Designing a minibinder for a Bacillota N-acetyltransferase

The target is an N-acetyltransferase from Bacillota, or possibly one domain of it. The site is made largely of loops rich in acidic residues, with aromatic and aliphatic side chains among them.

Target sequence: MQIIKLREHKEKLEQAANWFHQKWEIPLSAYQESMEACLQGSETIPQWYMMIHESEIIGGLGIIENDFHNRKDLSPNICALYVEKEFRSQGIAEKLLQEACDDMKMQGVHRLYLVTDHTHLYERYGWEFIGFVQAEDEDEMLRMYSYQI

Starting 80-residue binder: LSREEVLRALNAFASSPEFRAVSPEDRSYFYRLFIILRRSRNANSRRAALRLLRDFMSEHAGYDLDPDDDFDFSYFRDEV

Predicted complex (target, then binder):
């Protein structure tokens, strides 16, 4: 099993975009646009990471400016963290999060954020619950976590 | 239309030249609606987002999904 960074594997763009689209059912074009920006390399974000096992993507996440909430100052955000069911409970999510943190530290980023419905999950990975933020364009509140890199 | 057919139509539009031609701001609006459709815990919010997505397609492509279909879109959260 190996984590790859999309910016170092431009040939993987379509495979990654299709995989995230399949898992989240957000438009393929949204992932393609973000991944194209990642490959242009002009800014620290967005970034995309995939866990590869036998040439298949079995997990991944992205780092984007804002994961659709009102706190534009709480950036960058982890998004789209997913691990295939048969590979869960093997520490893959933790490895993906650690890779993202290590990579962003090298880029001069000192703090990451994420929104989730989970309680008590991200605390196990050393993330701190910092309160609620409002989901973009609706009244729904989201749990926000932060990690000091 | 079934949930699957609606998602297929929305995704086909999102990959179309017509969608690629709209402003970045309008594409961002479309994506925000899709996030509500897929992620909101509120079923009314998901239904309203679907109506607005249909209106967006109609405005930019002359395509009209049947607005009377009432179906439940499950929401997703990070799965680990």
């Amino acid at each position: 099993m190996q984590i790859i960074k999309l910016r170092e594997h431009k040939e993987k763009l379509e495979q990654a975009a299709n995989w995230f689209h399949q898992k989240w059912e957000i438009p393929l074009s949204a992932y393609q646009e973000s991944m194209e920006a990642c490959l242009q390399g002009s800014e620290t974000i967005p970034q995309w990471y995939m866990m590869i096992h036998e040439s298949e993507i079995i997990g991944g996440l992205g780092i984007i400016e804002n994961d659709f909430h009102n706190r534009k100052d709480l950036s960058p955000n982890i998004c789209a963290l997913y691990v295939e069911k048969e590979f869960r409970s093997q520490g893959i999510a933790e490895k993906l999060l650690q890779e993202a943190c290590d990579d962003m530290k090298m880029q001069g980023v000192h703090r990451l954020y994420l929104v989730t419905d989970h309680t008590h999950l991200y605390e196990r990975y050393g993330w701190e619950f910092i309160g609620f933020v409002q989901a973009e364009d609706e009244d729904e509140m989201l749990r926000m976590y932060s990690y000091q890199i | 239309l079934s949930r699957e057919e609606v998602l297929r139509a929305l995704n086909a539009f999102a990959s179309s030249p017509e969608f690629r031609a709209v402003s970045p701001e309008d594409r961002s609006y479309f994506y925000r609606l899709f996030i509500i459709l897929r992620r909101s815990r509120n079923a009314n919010s998901r239904r309203a987002a679907l109506r607005l997505l249909r209106d967006f397609m109609s405005e930019h492509a002359g395509y009209d999904l049947d607005p009377d279909d009432d179906f439940d879109f499950s929401y997703f959260r990070d799965e680990v």

All structures and binding changes here are calculated by a model, not measured. The starting binder meets the target through helices 1 and 3, the loop after helix 3, and its C-terminal tail. Every substitution is in the binder, and each mutant is made from and compared with the template, the best design so far.

1. What do F76K and D78E do in the tail? Predicted binding is improved, and this mutant becomes the template. F76 only grazes target W24, whereas K76 packs against target W24 and E25 and forms a salt bridge with E25. E78 keeps the hydrogen bonds of D78 to target T116, H118 and Y122 and adds packing on L81, H118 and Y122. Its extra reach may offset lying near acidic target D117, though either substitution could supply the gain.

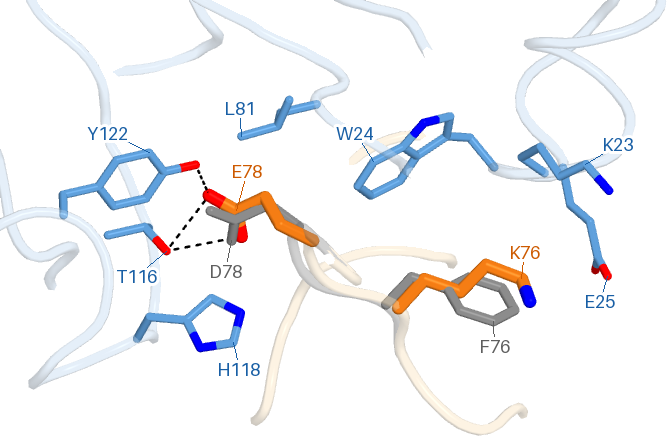
D78E and F76K with target W24, E25, L81, T116, H118 and Y122; old side chains are gray, new ones orange and target residues blue. In every panel, a dashed line is a polar contact in that particular model; a bond that most other predictions lack is treated as absent in the text.

2. How does R41L, in the loop after helix 3, fare with K76R? The calculation disfavors the pair. L41 rests on target E140, giving up the arginine's contacts with target D117 and the M141 backbone. R76 stays on target W24 but loses E25, so keeping a charge does not guarantee keeping its salt bridge.

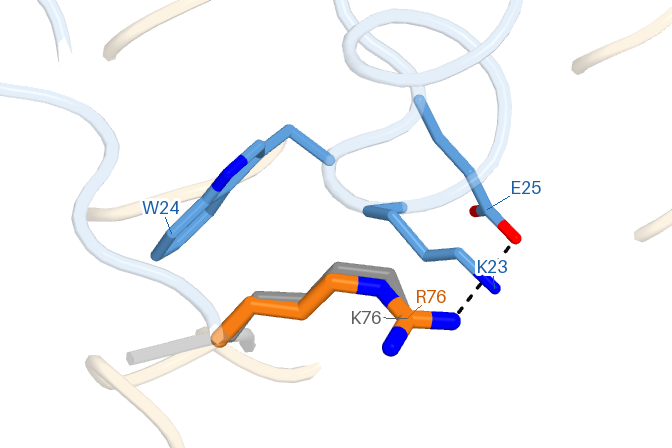
K76R with target K23, W24 and E25.

3. What follows from I36H in helix 3 and S40K just beyond it? Predicted affinity is much lower. I36 packs against target D137 and E138, and S40 hydrogen-bonds to E138; both replacements make only glancing contact. Lysine might seem suited to this acidic loop, but close fit appears to matter more here than charge.

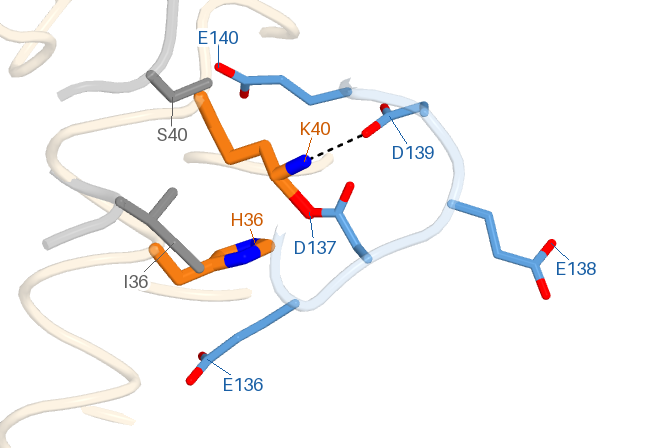
I36H and S40K beside the target loop from E136 to E140.

4. And R41Y, combined with Y75F in the tail? The predicted effect is negative. Y41 hydrogen-bonds to target D117 and packs on D117 and E140, while binder N42 loses its hold on E140. Position 75 has little target contact before or after, which suggests that removing a positive charge between acids is the costlier change.

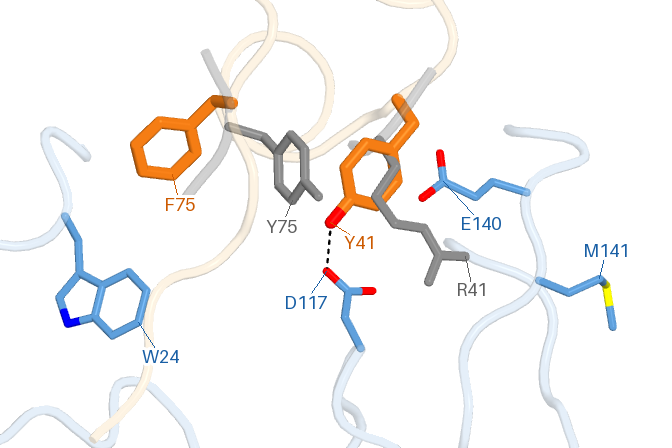
R41Y and Y75F with target W24, D117, E140 and M141.

5. What happens with Y31M in helix 3 and K76L? Predicted binding is essentially unchanged, and the template stays. M31 keeps the tyrosine's packing on target P27 and A30 but loses its hydrogen bonds to S29, A30 and E33. L76 covers target W24 and E25 without a salt bridge. Packing may be enough at both positions, or a new salt bridge from binder R3 to target E25 may compensate.

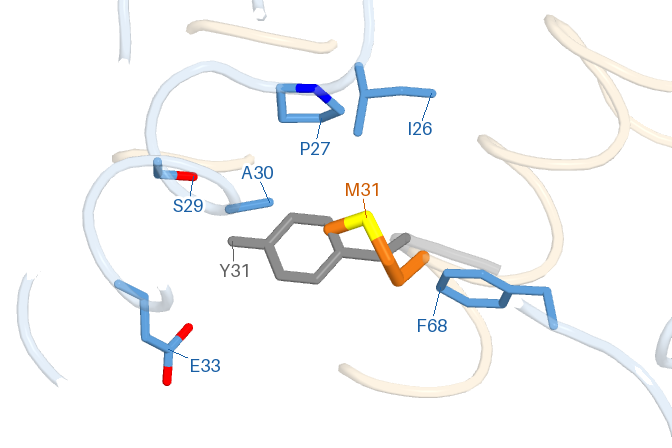
Y31M with target P27, S29, A30 and E33.

6. Where does R41E with Y75L lead? Predicted affinity is lower. L75 gains packing on target W24 and E25, which the tyrosine lacks. However, E41 puts a negative charge near target D117, where arginine offers a positive one, and binder N42 again loses target E140. Repulsion plausibly adds to the cost of removing arginine.

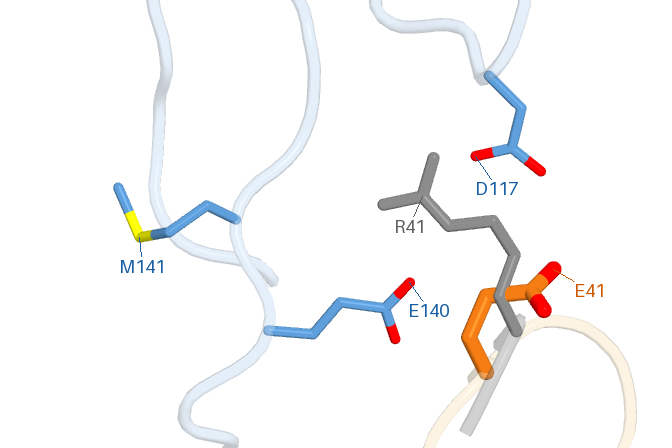
R41E with target D117, E140 and M141.

7. What is the effect of I36A together with E79V in the tail? Predicted binding is reduced. A36 is too short to keep the packing on target D137 and E138. V79 preserves the glutamate's packing on target Y82 and R88 and its backbone hydrogen bond to V83, but cannot form the salt bridge to R88. Either loss could be responsible.

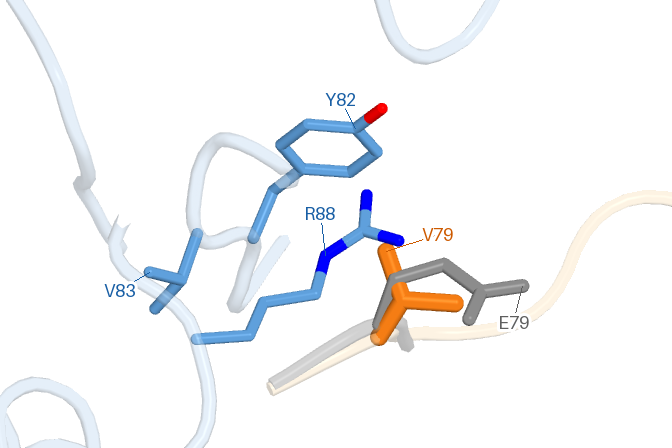
E79V with target Y82, V83 and R88.

8. How do S40G and E79R compare with the template? They are strongly disfavored by the calculation. Glycine removes the hydroxyl that bonds to target E138. R79 leaves target Y82, V83 and R88 and merely brushes W24, L81 and H118. A likely reason is that the charge reversal turns attraction to R88 into repulsion.

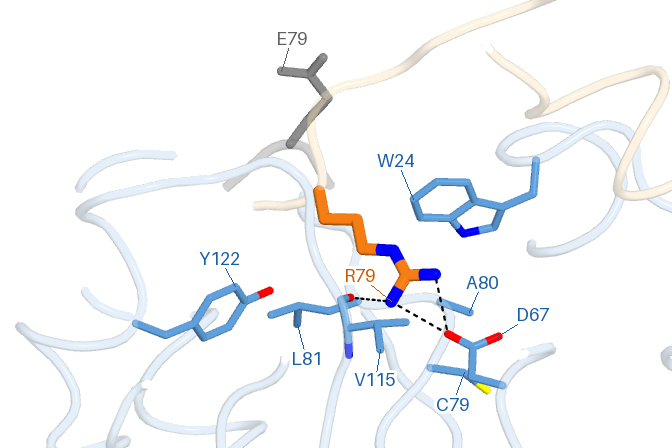
E79R with target W24, D67, L81, V115 and Y122.

9. What comes of F34M and I35V, neighbors in helix 3? Predicted affinity is higher, and the mutant becomes the template, carrying K76 and E78 with it. M34 still packs on target P27, and V35 on target I26 and F68, so their own contacts do not explain the gain. Slimmer hydrophobic side chains may let the binder settle differently: its L7, R39 and S45 now pack on target E25, W24 and E138, respectively.

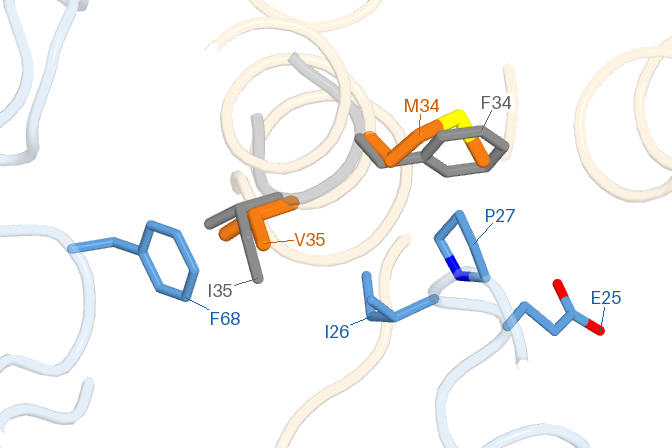
F34M and I35V with target I26, P27 and F68.

10. What about A14R in helix 1 with R39K in helix 3? The predicted effect is strongly negative, and the model cannot place the binder reliably. In the template, A14 sits against target P27 with its backbone bonded to S29, while R39 packs on target W24 and pairs with D67. Arginine may crowd the alanine's space, or lysine may serve D67 poorly; without a dependable structure, both are guesses.

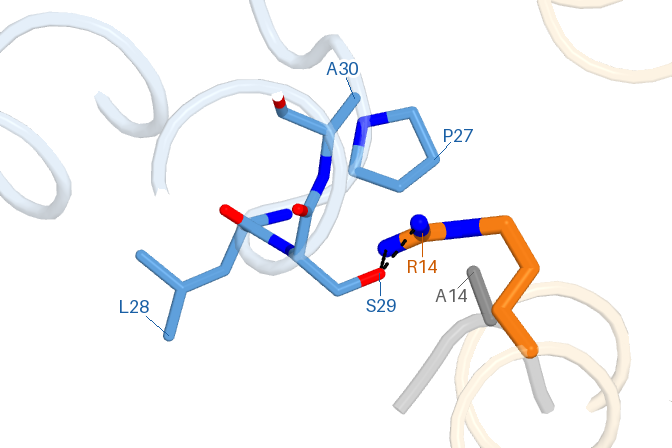
A14R with target P27, L28, S29 and A30.

11. What does R27H in helix 3 do alongside E79W? Predicted binding is greatly reduced. H27 trades the arginine's salt bridge with target E33 for a hydrogen bond. W79 lies against target H118, abandoning Y82, V83 and R88. As in mutant 8, a bulky residue at 79 loses the backbone bond too, which may explain the larger penalty.

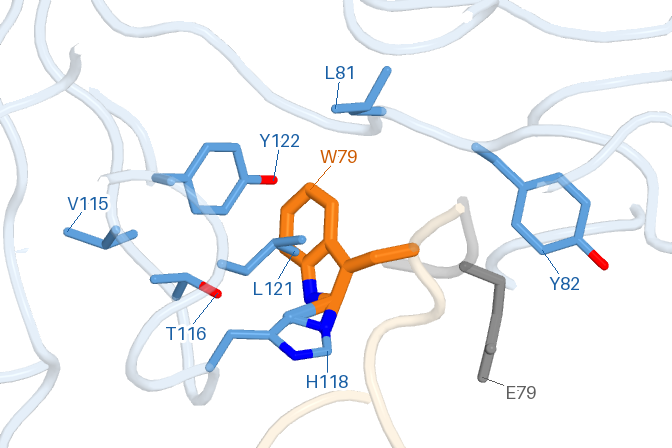
E79W with target L81, Y82, H118, L121 and Y122.

12. How does the tail respond to R77S and E79D? The calculation disfavors this mutant. S77 loses the arginine's salt bridge to target D117 and its packing on H118. D79 keeps the bonds to target V83 and R88 but no longer packs on Y82. The lost charge at 77, the shorter reach at 79, or both may be to blame.

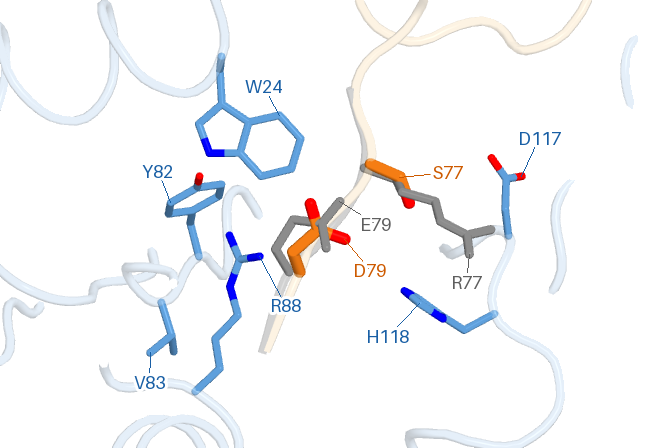
E79D and R77S with target Y82, V83, R88, D117 and H118.

13. And if E79D is paired with N11P in helix 1? Predicted affinity is lower. P11 loses the asparagine's packing on target H21, and binder A14 loses its backbone bond to target S29, perhaps because proline distorts the helix. This time D79 has no consistent target contact, so aspartate seems a less secure anchor than glutamate.

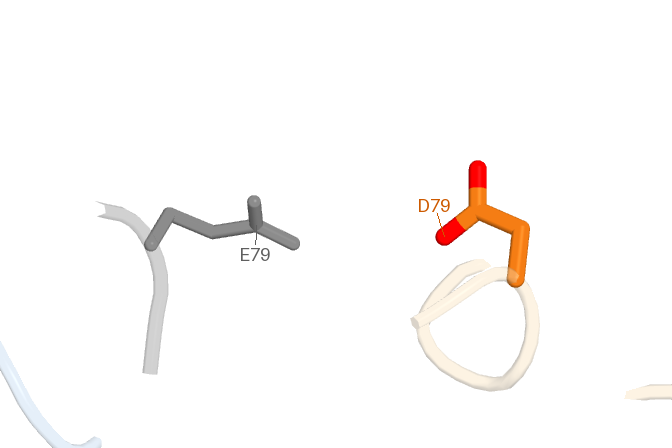
E79D, with the old binder laid onto the new pose and no target residue near enough to draw.

14. What results from L7M in helix 1 and N42T in the loop after helix 3? The predicted effect is about neutral, so the template is kept. M7 packs on target E25 as leucine does. T42 hydrogen-bonds to target E140, which N42 only skims in this template. Lost packing elsewhere, of binder R39 on target W24 and binder S45 on target E138, may cancel that gain.

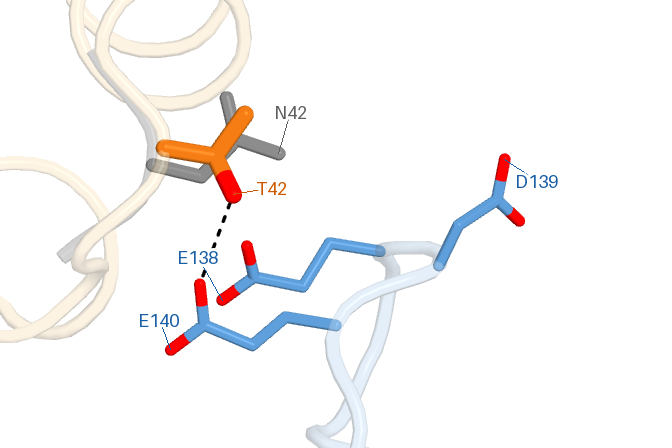
N42T with target E138, D139 and E140.

15. How does R38E in helix 3 combine with R41L? Predicted affinity is far lower. E38 still packs on target I26, but the salt bridge with target E25 gives way to like charges side by side. L41 stays against target E140 without the salt bridge that R41 makes in this template. The drop exceeds that of mutant 2, which also has R41L, hinting at a cost from the reversal at 38, although the templates differ.

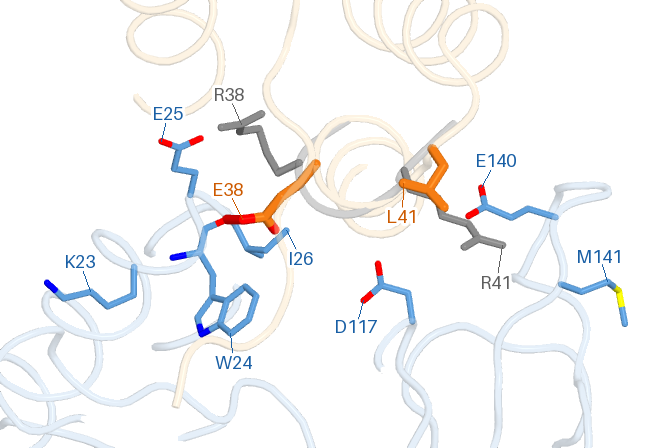
R38E and R41L with target W24, E25, I26, D117 and E140.

16. What do Y31R and K76E bring? The predicted effect is strongly negative. Of the tyrosine's partners, target P27, S29, A30 and E33, R31 keeps only A30. E76 loses target W24 and E25, plausibly repelled by the latter. The tolerated M31 and L76 of mutant 5 retain packing on P27 and W24, suggesting that this packing matters more than the polar bonds.

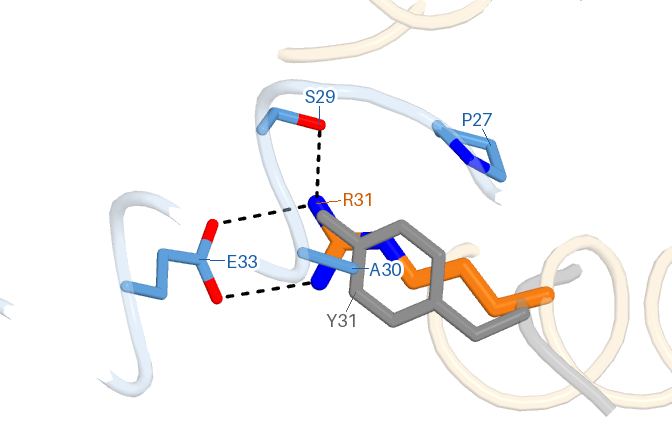
Y31R with target P27, S29, A30 and E33.

17. What happens when R77S accompanies V80A at the C-terminus? Predicted binding is reduced. S77 again gives up the salt bridge to target D117. V80 nestles among target L81, A93 and L121 and makes a backbone hydrogen bond to S89, whereas A80 keeps only L81. Alanine probably underfills this hydrophobic pocket, though its share of the loss is unknown.

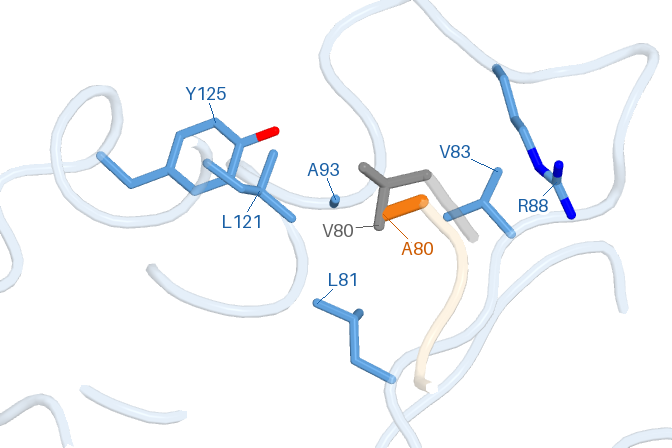
V80A with target L81, A93 and L121.

The best design overall is mutant 9, which carries F34M, I35V, F76K and D78E and is favored over the start by the calculation.

Final sequence: LSREEVLRALNAFASSPEFRAVSPEDRSYFYRLMVILRRSRNANSRRAALRLLRDFMSEHAGYDLDPDDDFDFSYKREEV

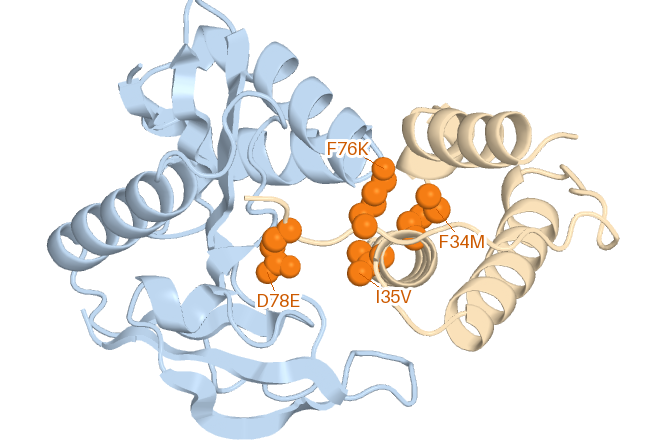
The final complex, with the target pale blue, the binder pale orange and side chains that differ from the start as orange spheres.

What does this target want? Because substitutions come in pairs, each position's role is an inference. Along helix 3, the predictions favor hydrophobic packing: tyrosine or methionine at 31 and methionine at 34 on target P27, valine at 35 on target I26 and F68, and isoleucine at 36 on target D137 and E138. Small, polar S40 suits target E138. Binder arginines at 27, 38, 39, 41 and 77 meet target E33, E25, D67, E140 and D117, respectively.

In the tail, the predictions favor lysine, or perhaps leucine, at 76 against target W24 and E25, glutamate at 78 by target H118 and Y122, glutamate at 79 by target Y82 and R88, and valine at 80 in the hydrophobic pocket. They argue against acids at 38, 41 and 76, arginine at 14 and 31, proline at 11, shortening 36, 77 or 80, and replacing E79, especially with a bulky or positive side chain.